Client: What surface does my minibinder cover on its target, a DUF5329 domain-containing protein from Vibrio?

Target sequence: MKKFIGLLLLVSTMSDASPTSDQEITALLNVLQHSDCQFERSGTWYSGERAAAHLQDKWDYAKDEIDSSETFIRKIATGSWLTGSSYHVKCDQTMTTSAQWLNTQLQQLRTSQQSSPADSLQ

Starting design: SQEELEEELEDEFERYLDPFEFQIDKVEKVLRKQGASEEEIQRFKAAAKEIAARIIKEFDAAMAQL

This is the structural model for those sequences.
Amino acid sequence: MKKFIGLLLLVSTMSDASPTSDQEITALLNVLQHSDCQFERSGTWYSGERAAAHLQDKWDYAKDEIDSSETFIRKIATGSWLTGSSYHVKCDQTMTTSAQWLNTQLQQLRTSQQSSPADSLQ
Amino acid sequence: SQEELEEELEDEFERYLDPFEFQIDKVEKVLRKQGASEEEIQRFKAAAKEIAARIIKEFDAAMAQL
């Protein structure tokens, strides 16, 4: 009845060093959900929480066809070709397209993944 | 409140339209595999946009009566 489990748990955490596209997309949705920005579609402005929930639903419908974070932004988070709507983000009086804002967040996430945690605390 | 109700209805409406858009995308893939021309594909998607525009018009009319 000997327990040697603790060392294996440390090895498991090391294997999660590189994110998948699903992990990146989840992180993008978390950034959006917790942002203080306002999100516009079809003339109506929503909180980050509601916008994240909407994009999560769209992603769930199309998940088998979304194989990268870039494809997610282009096909899910840009707008709707069917209705002709384009999504927008307004943060601190600066308005951009949703695609532009999310691409910026994606690059910031990837840069943080390349840096040590100590460097990101600066 | 009336503003919260309108936001909920707009949100639910868009969530209704999203599956339709993805179904049209799937049909487009099938049409391309069967050899449809780009002109045929664009006519099909234009018809889908026309249907969506009519649904949106009816939804907006219903919202105005709340």

Consultant: It covers a helical face bearing the target's His54, Lys58 and Tyr61, a loop from Ser80 to Thr83, and Arg41 on a strand. The binder's first helix spans this surface, and its second meets the loop. All structures and binding outcomes here are computed, and none comes from an assay.

Client: Binder Leu17 grazes target Leu82 and Thr83, and binder Ala52 rests against Leu82. I can only afford variants that improve binding. Does Leu17Glu+Ala52Leu qualify?

Consultant: It doesn't; predicted binding falls sharply, and no reliable complex emerges. A charge beside the hydrophobic target Leu82, or crowding from the larger leucine, could be responsible.

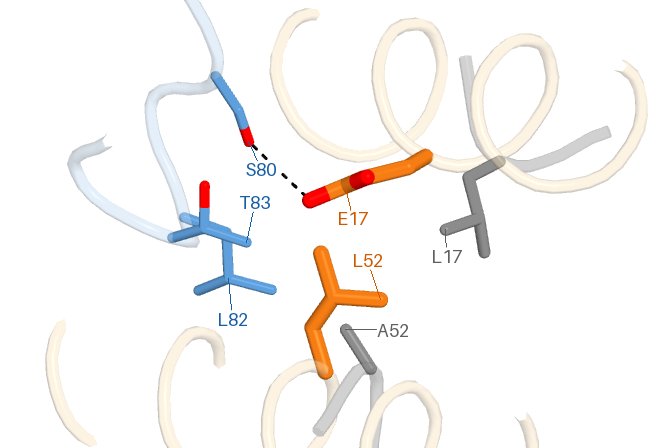
Leu17Glu+Ala52Leu near target Ser80, Leu82 and Thr83, with old side chains gray, new ones orange and target residues blue. Only one of the repeated predictions is pictured each time, with dashes for its possible hydrogen bonds; the text goes by what most predictions agree on, which may be fewer bonds.

Client: Binder Asp11 forms a salt bridge with target Arg41, while binder Asp18 hydrogen-bonds to target His54 and lies against Lys58. Does Asp11Glu+Asp18Glu gain or lose affinity?

Consultant: It loses much of its predicted affinity, with no dependable placement. Both charges are preserved, so the extra carbon may misplace one or both carboxylates.

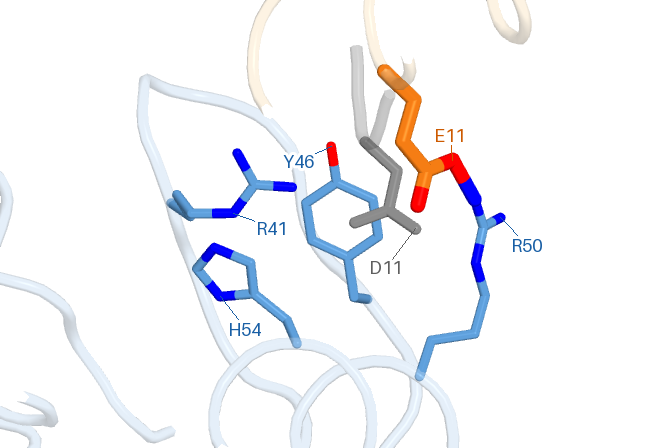
Asp11Glu with target Arg41, Tyr46, Arg50 and His54.

Client: Binder Glu7 brushes target Thr44, Trp45, Tyr46 and Arg50. How does Glu7Arg+Asp11Glu, again altering the partner of target Arg41, stack up against the running best?

Consultant: Far behind in predicted binding, and its position is uncertain. Arginine may be repelled by target Arg50, though Asp11Glu is common to both of these last setbacks.

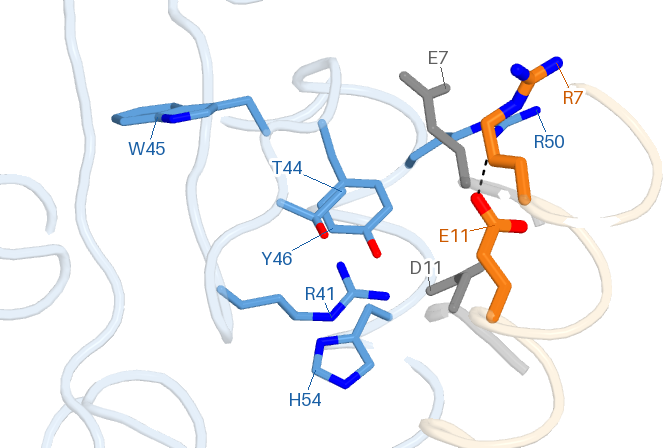
Glu7Arg+Asp11Glu with target Arg41, Trp45, Tyr46 and Arg50.

Client: Binder Arg15 pairs with target Asp57. Binder Glu21 hydrogen-bonds to target Ser80 and Trp81, including the latter's backbone, and nestles against both and Leu82. Is Arg15Lys+Glu21Val predicted to strengthen or weaken binding?

Consultant: To weaken it greatly, leaving no credible arrangement. Lysine keeps its charge, whereas valine's side chain cannot hydrogen-bond, making Glu21Val the likelier cause.

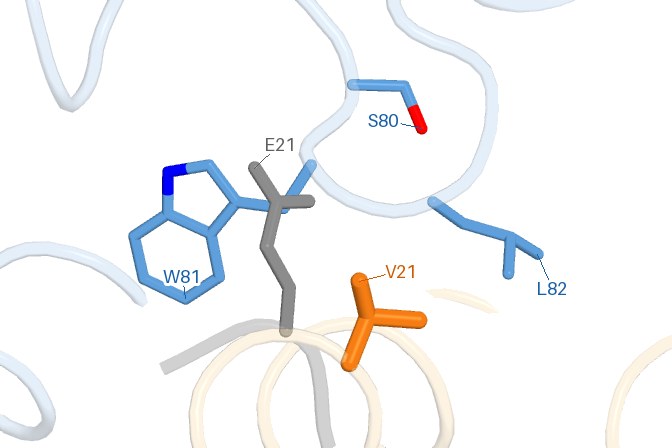
Glu21Val beside target Ser80, Trp81 and Leu82.

Client: Asp18Gln+Glu21Val changes the binder's partners for target His54 and the loop. Is that enhancing, neutral or detrimental?

Consultant: Strongly detrimental to predicted binding, again without a trustworthy complex. Removing two negative charges probably undermines polar anchoring, but their effects can't be separated.

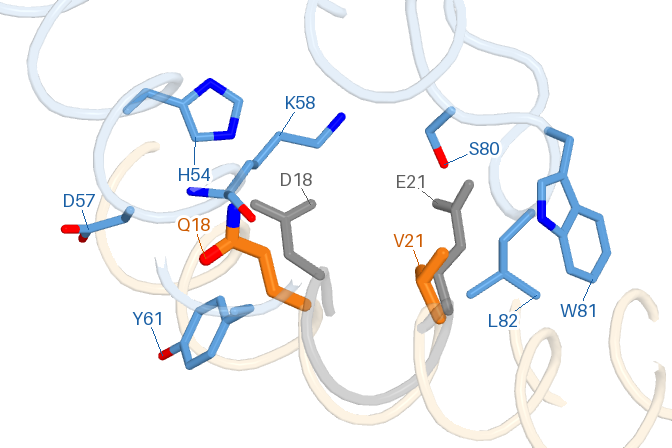
Asp18Gln+Glu21Val laid onto the earlier design's pose, with target His54, Lys58, Ser80 and Trp81.

Client: On the second helix, binder Ala48 skims target Trp81 and Leu82, and binder Lys49 leans on Trp81. Does Ala48Met+Lys49Gln earn a place in my budget?

Consultant: It does; predicted binding goes up, making this the running best. Gln49 hydrogen-bonds to the target's Trp81 backbone and contacts Trp81 and Leu82, while Met48 remains marginal. Binder Glu21 loses its bond to that backbone, and binder Asp11 gains one to target Tyr46. Glutamine's neutral amide plausibly suits the loop, though methionine may contribute.

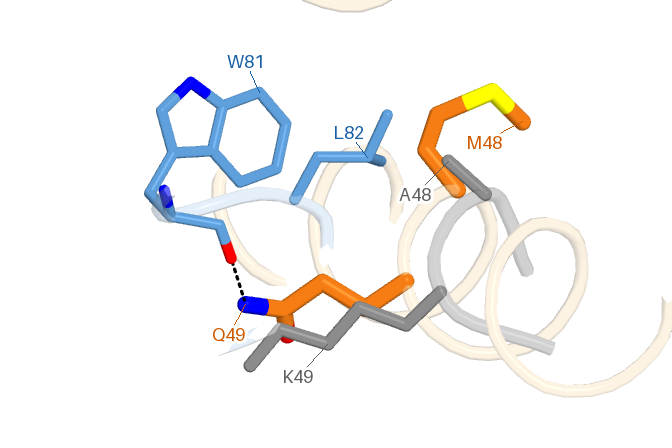
Ala48Met+Lys49Gln beside target Trp81 and Leu82.

Client: Binder Pro19 sits against target Tyr61, and binder Lys57 has no lasting target contact. Does Pro19Ile+Lys57Glu gain or lose affinity?

Consultant: It gains predicted affinity and becomes the running best. Ile19 still meets target Tyr61, Glu57 makes no steady contact, and binder Asp11 lets go of target Arg41 and Tyr46. The contacts don't explain the gain; replacing proline might steady the helix.

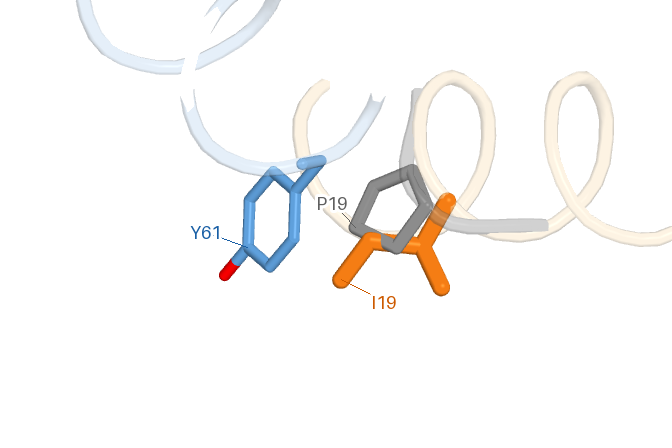
Pro19Ile against target Tyr61.

Client: Binder Arg15 now touches target Tyr61 besides pairing with Asp57, and binder Leu17 still grazes the loop. How does Arg15Ile+Leu17Phe stack up?

Consultant: Far behind the running best in modelled binding. Ile15 contacts target His54, Asp57, Lys58 and Tyr61, and Phe17 meets Leu82, but the binder shifts. Despite new salt bridges elsewhere, binder Asp18 loses its hydrogen bond to target His54, binder Glu21 its bond to Ser80, and binder Phe20 its contact with Leu82. The new packing seemingly displaces more useful interactions.

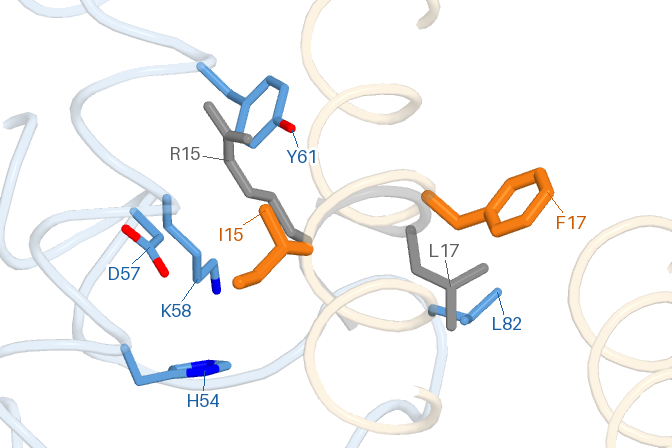
Arg15Ile+Leu17Phe, with the old binder laid onto the new pose, near target His54, Asp57, Lys58, Tyr61 and Leu82.

Client: Binder Glu14 lies against target Arg41 in a salt bridge, and binder Gln49 holds the loop. Should Glu14Asp+Gln49Gly strengthen or weaken binding?

Consultant: It is predicted to weaken it. Asp14 keeps the salt bridge but loses the packing. Gly49 gives up the hydrogen bond and only grazes target Leu82. Lost contact, or glycine loosening the helix, could explain it.

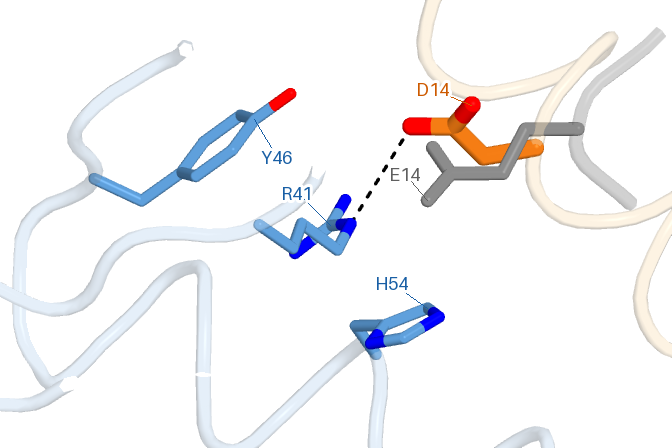
Glu14Asp with target Arg41, Tyr46 and His54.

Client: Binder Glu21 bonds to target Ser80 and Trp81, and binder Lys29 pairs with target Glu65. How would you classify Glu21Asp+Lys29Arg?

Consultant: As highly detrimental to predicted affinity. Arg29 keeps the salt bridge, and Asp21 keeps the hydrogen bonds but stops packing against target Ser80. Binder Asp25 abandons target Trp81 for Lys75. The shorter acid may disturb the fit around the loop.

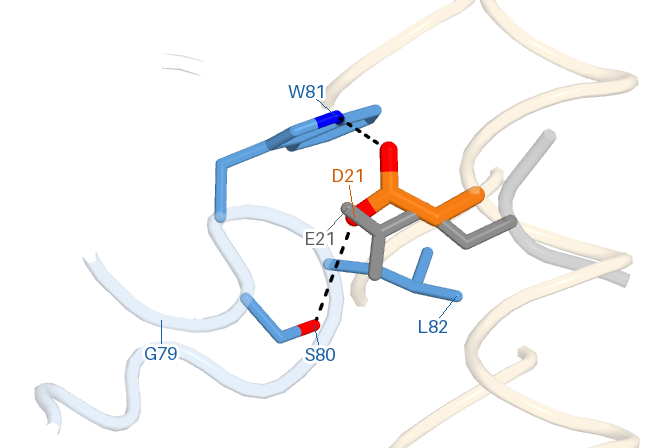
Glu21Asp beside target Gly79, Ser80, Trp81 and Leu82.

Client: Binder Ile56 rests on target Thr83, along the loop that binder Glu21 holds. Is Glu21Tyr+Ile56Trp worth my budget?

Consultant: No; computed binding drops steeply, with no convincing placement. The rings may crowd the loop, and tyrosine lacks glutamate's carboxylate.

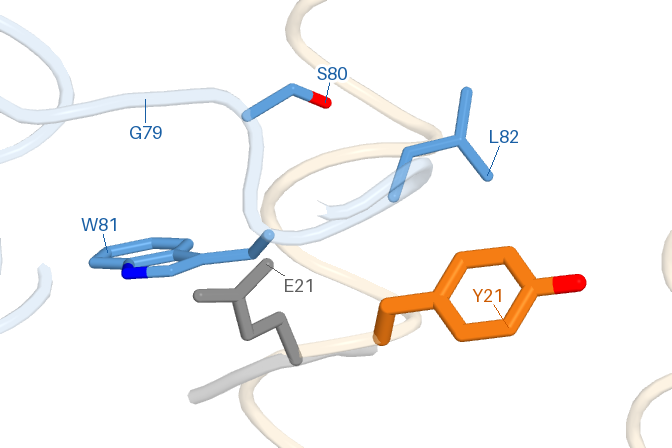
Glu21Tyr beside target Gly79, Ser80, Trp81 and Leu82.

Client: Binder Ile19 touches target Tyr61, and binder Lys29 pairs with Glu65. Does Ile19Ala+Lys29Arg gain or lose affinity?

Consultant: Neither; predicted affinity is about conserved, and the running best stands. Both contacts survive, so position 19 apparently needs little bulk. Arginine's tolerance here also points to Glu21Asp as the trouble in their earlier pairing.

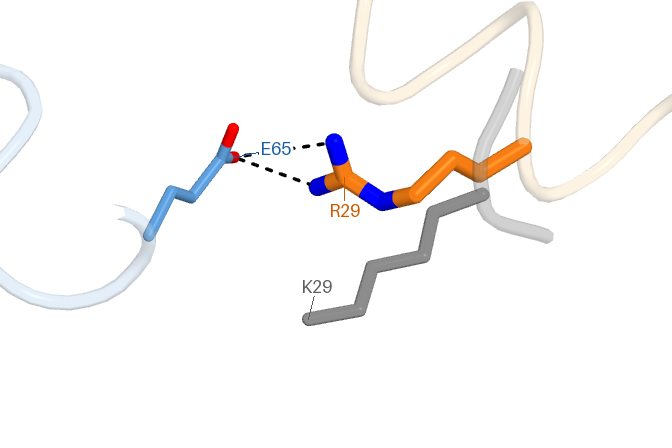
Lys29Arg with target Glu65.

Client: Binder Asp18 meets target His54 and Lys58, and binder Gln49 bonds to the Trp81 backbone. Where does Asp18Glu+Gln49Trp stand against the running best?

Consultant: Far behind in predicted binding, with no reliable complex. Tryptophan may be too bulky at the loop, and Asp18Glu again accompanies a large loss, though never alone.

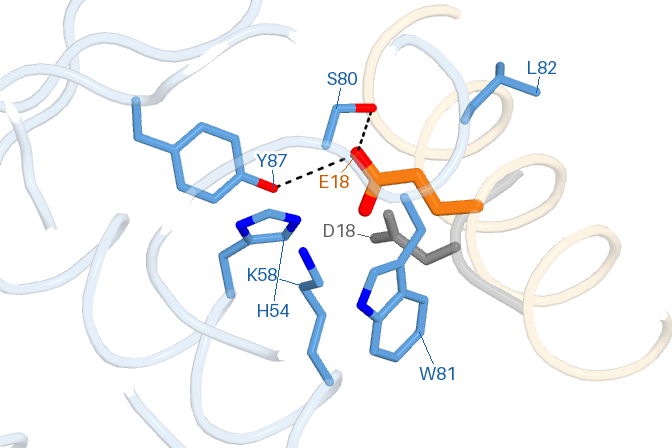
Asp18Glu with target His54, Lys58, Ser80 and Trp81.

Client: Binder Lys45 lies against target Trp81, which binder Glu21 also contacts. Is Glu21Asp+Lys45Arg expected to strengthen or weaken binding?

Consultant: To weaken it greatly. Arg45 stays against target Trp81, and Asp21 bonds to Ser80 and the Trp81 backbone. But binder Asp25 again swaps target Trp81 for Lys75, and binder Gln49 loses Leu82. The repeated rearrangement suggests that glutamate's length matters.

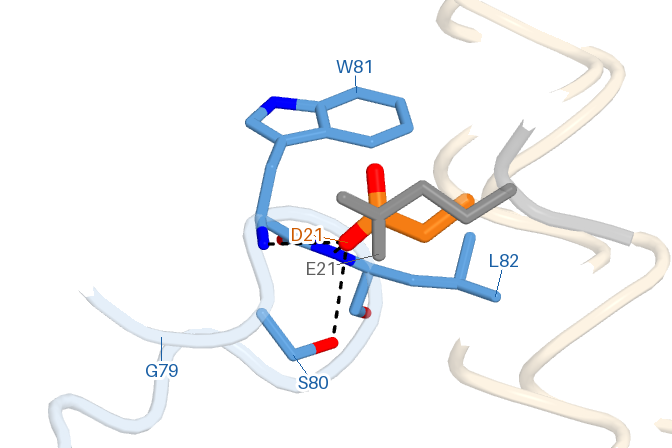
Glu21Asp with the target loop from Gly79 to Leu82.

Client: Binder Ile19 meets target Tyr61, and binder Phe22 sits among target Lys58, Tyr61, Ala62 and Ile76. Is Ile19Lys+Phe22Tyr enhancing, neutral or detrimental?

Consultant: Very detrimental, by prediction. Lys19 keeps target Tyr61 and adds a salt bridge to Asp57. Tyr22 leaves target Lys58 and Ile76, reaching Trp81 and hydrogen-bonding to Glu65. Binder Asp11 regains target Arg41, but binder Arg15 also approaches that positive charge. Repulsion or the displaced ring may outweigh the added bonds.

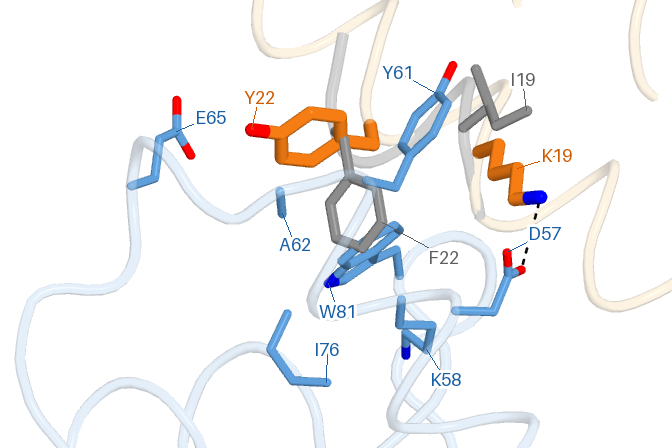
Ile19Lys+Phe22Tyr with target Asp57, Lys58, Tyr61, Glu65, Ile76 and Trp81.

Client: Phe22Ala+Lys29Val replaces that same binder phenylalanine and the partner of target Glu65. Does it qualify for my budget?

Consultant: It qualifies; predicted binding goes up, and it becomes the running best. Ala22 touches only target Tyr61 and Ala62, Val29 scarcely reaches Glu65, and binder Arg15 loses its salt bridge to Asp57. However, binder Asp18 now lies against target Tyr61, and binder Lys26 hydrogen-bonds to its backbone. Removing the ring may let the helix settle better, though neither replacement is isolated.

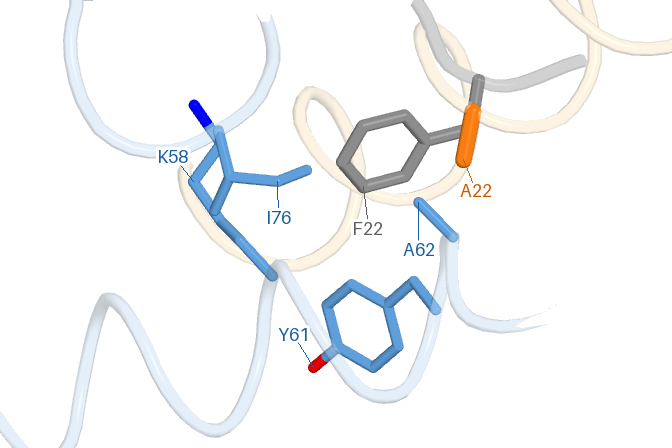
Phe22Ala with target Lys58, Tyr61, Ala62 and Ile76.

Client: Which design is best overall?

Consultant: That last one, carrying Pro19Ile+Phe22Ala+Lys29Val+Ala48Met+Lys49Gln+Lys57Glu. Its predicted binding is far better than the start's, and its interface is confidently modelled.

Final design: SQEELEEELEDEFERYLDIFEAQIDKVEVVLRKQGASEEEIQRFKAAMQEIAARIIEEFDAAMAQL

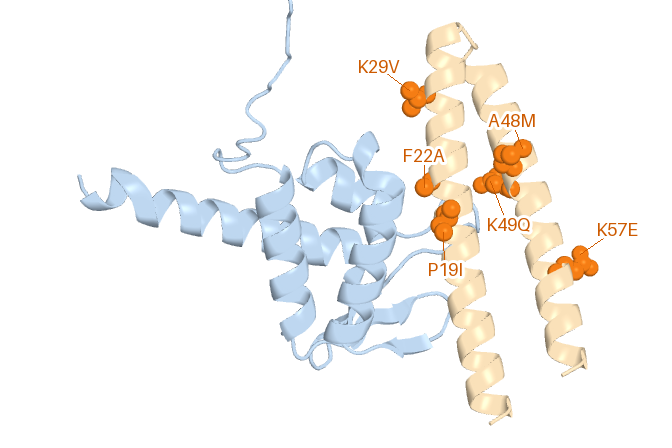
The whole final complex, with the target pale blue, the binder pale orange and side chains that differ from the start as orange spheres.

Client: So what does this target want from a binder?

Consultant: At the target's Ser80 to Leu82 loop, the predictions favor binder Glu21, Asp25 and Gln49 for hydrogen bonds, with Phe20, Ile24, Lys45 and Ala52 packing around Trp81 and Leu82. They favor acids facing the target's basic patch: binder Glu7 at Arg50, Glu14 at Arg41, and Asp18 at His54 and Lys58. Around target Tyr61, they favor isoleucine or alanine at binder position 19 and alanine at 22, with Arg15 and Lys26 supplying hydrogen bonds.

Every variant replacing binder Asp18 or Glu21 is predicted to bind far worse, even with charge preserved, so avoid changing their length or chemistry. Added bulk at the loop also looks risky, whereas the salt bridges to target Asp57 and Glu65 appear dispensable. Since all replacements come in pairs, these preferences remain inferences.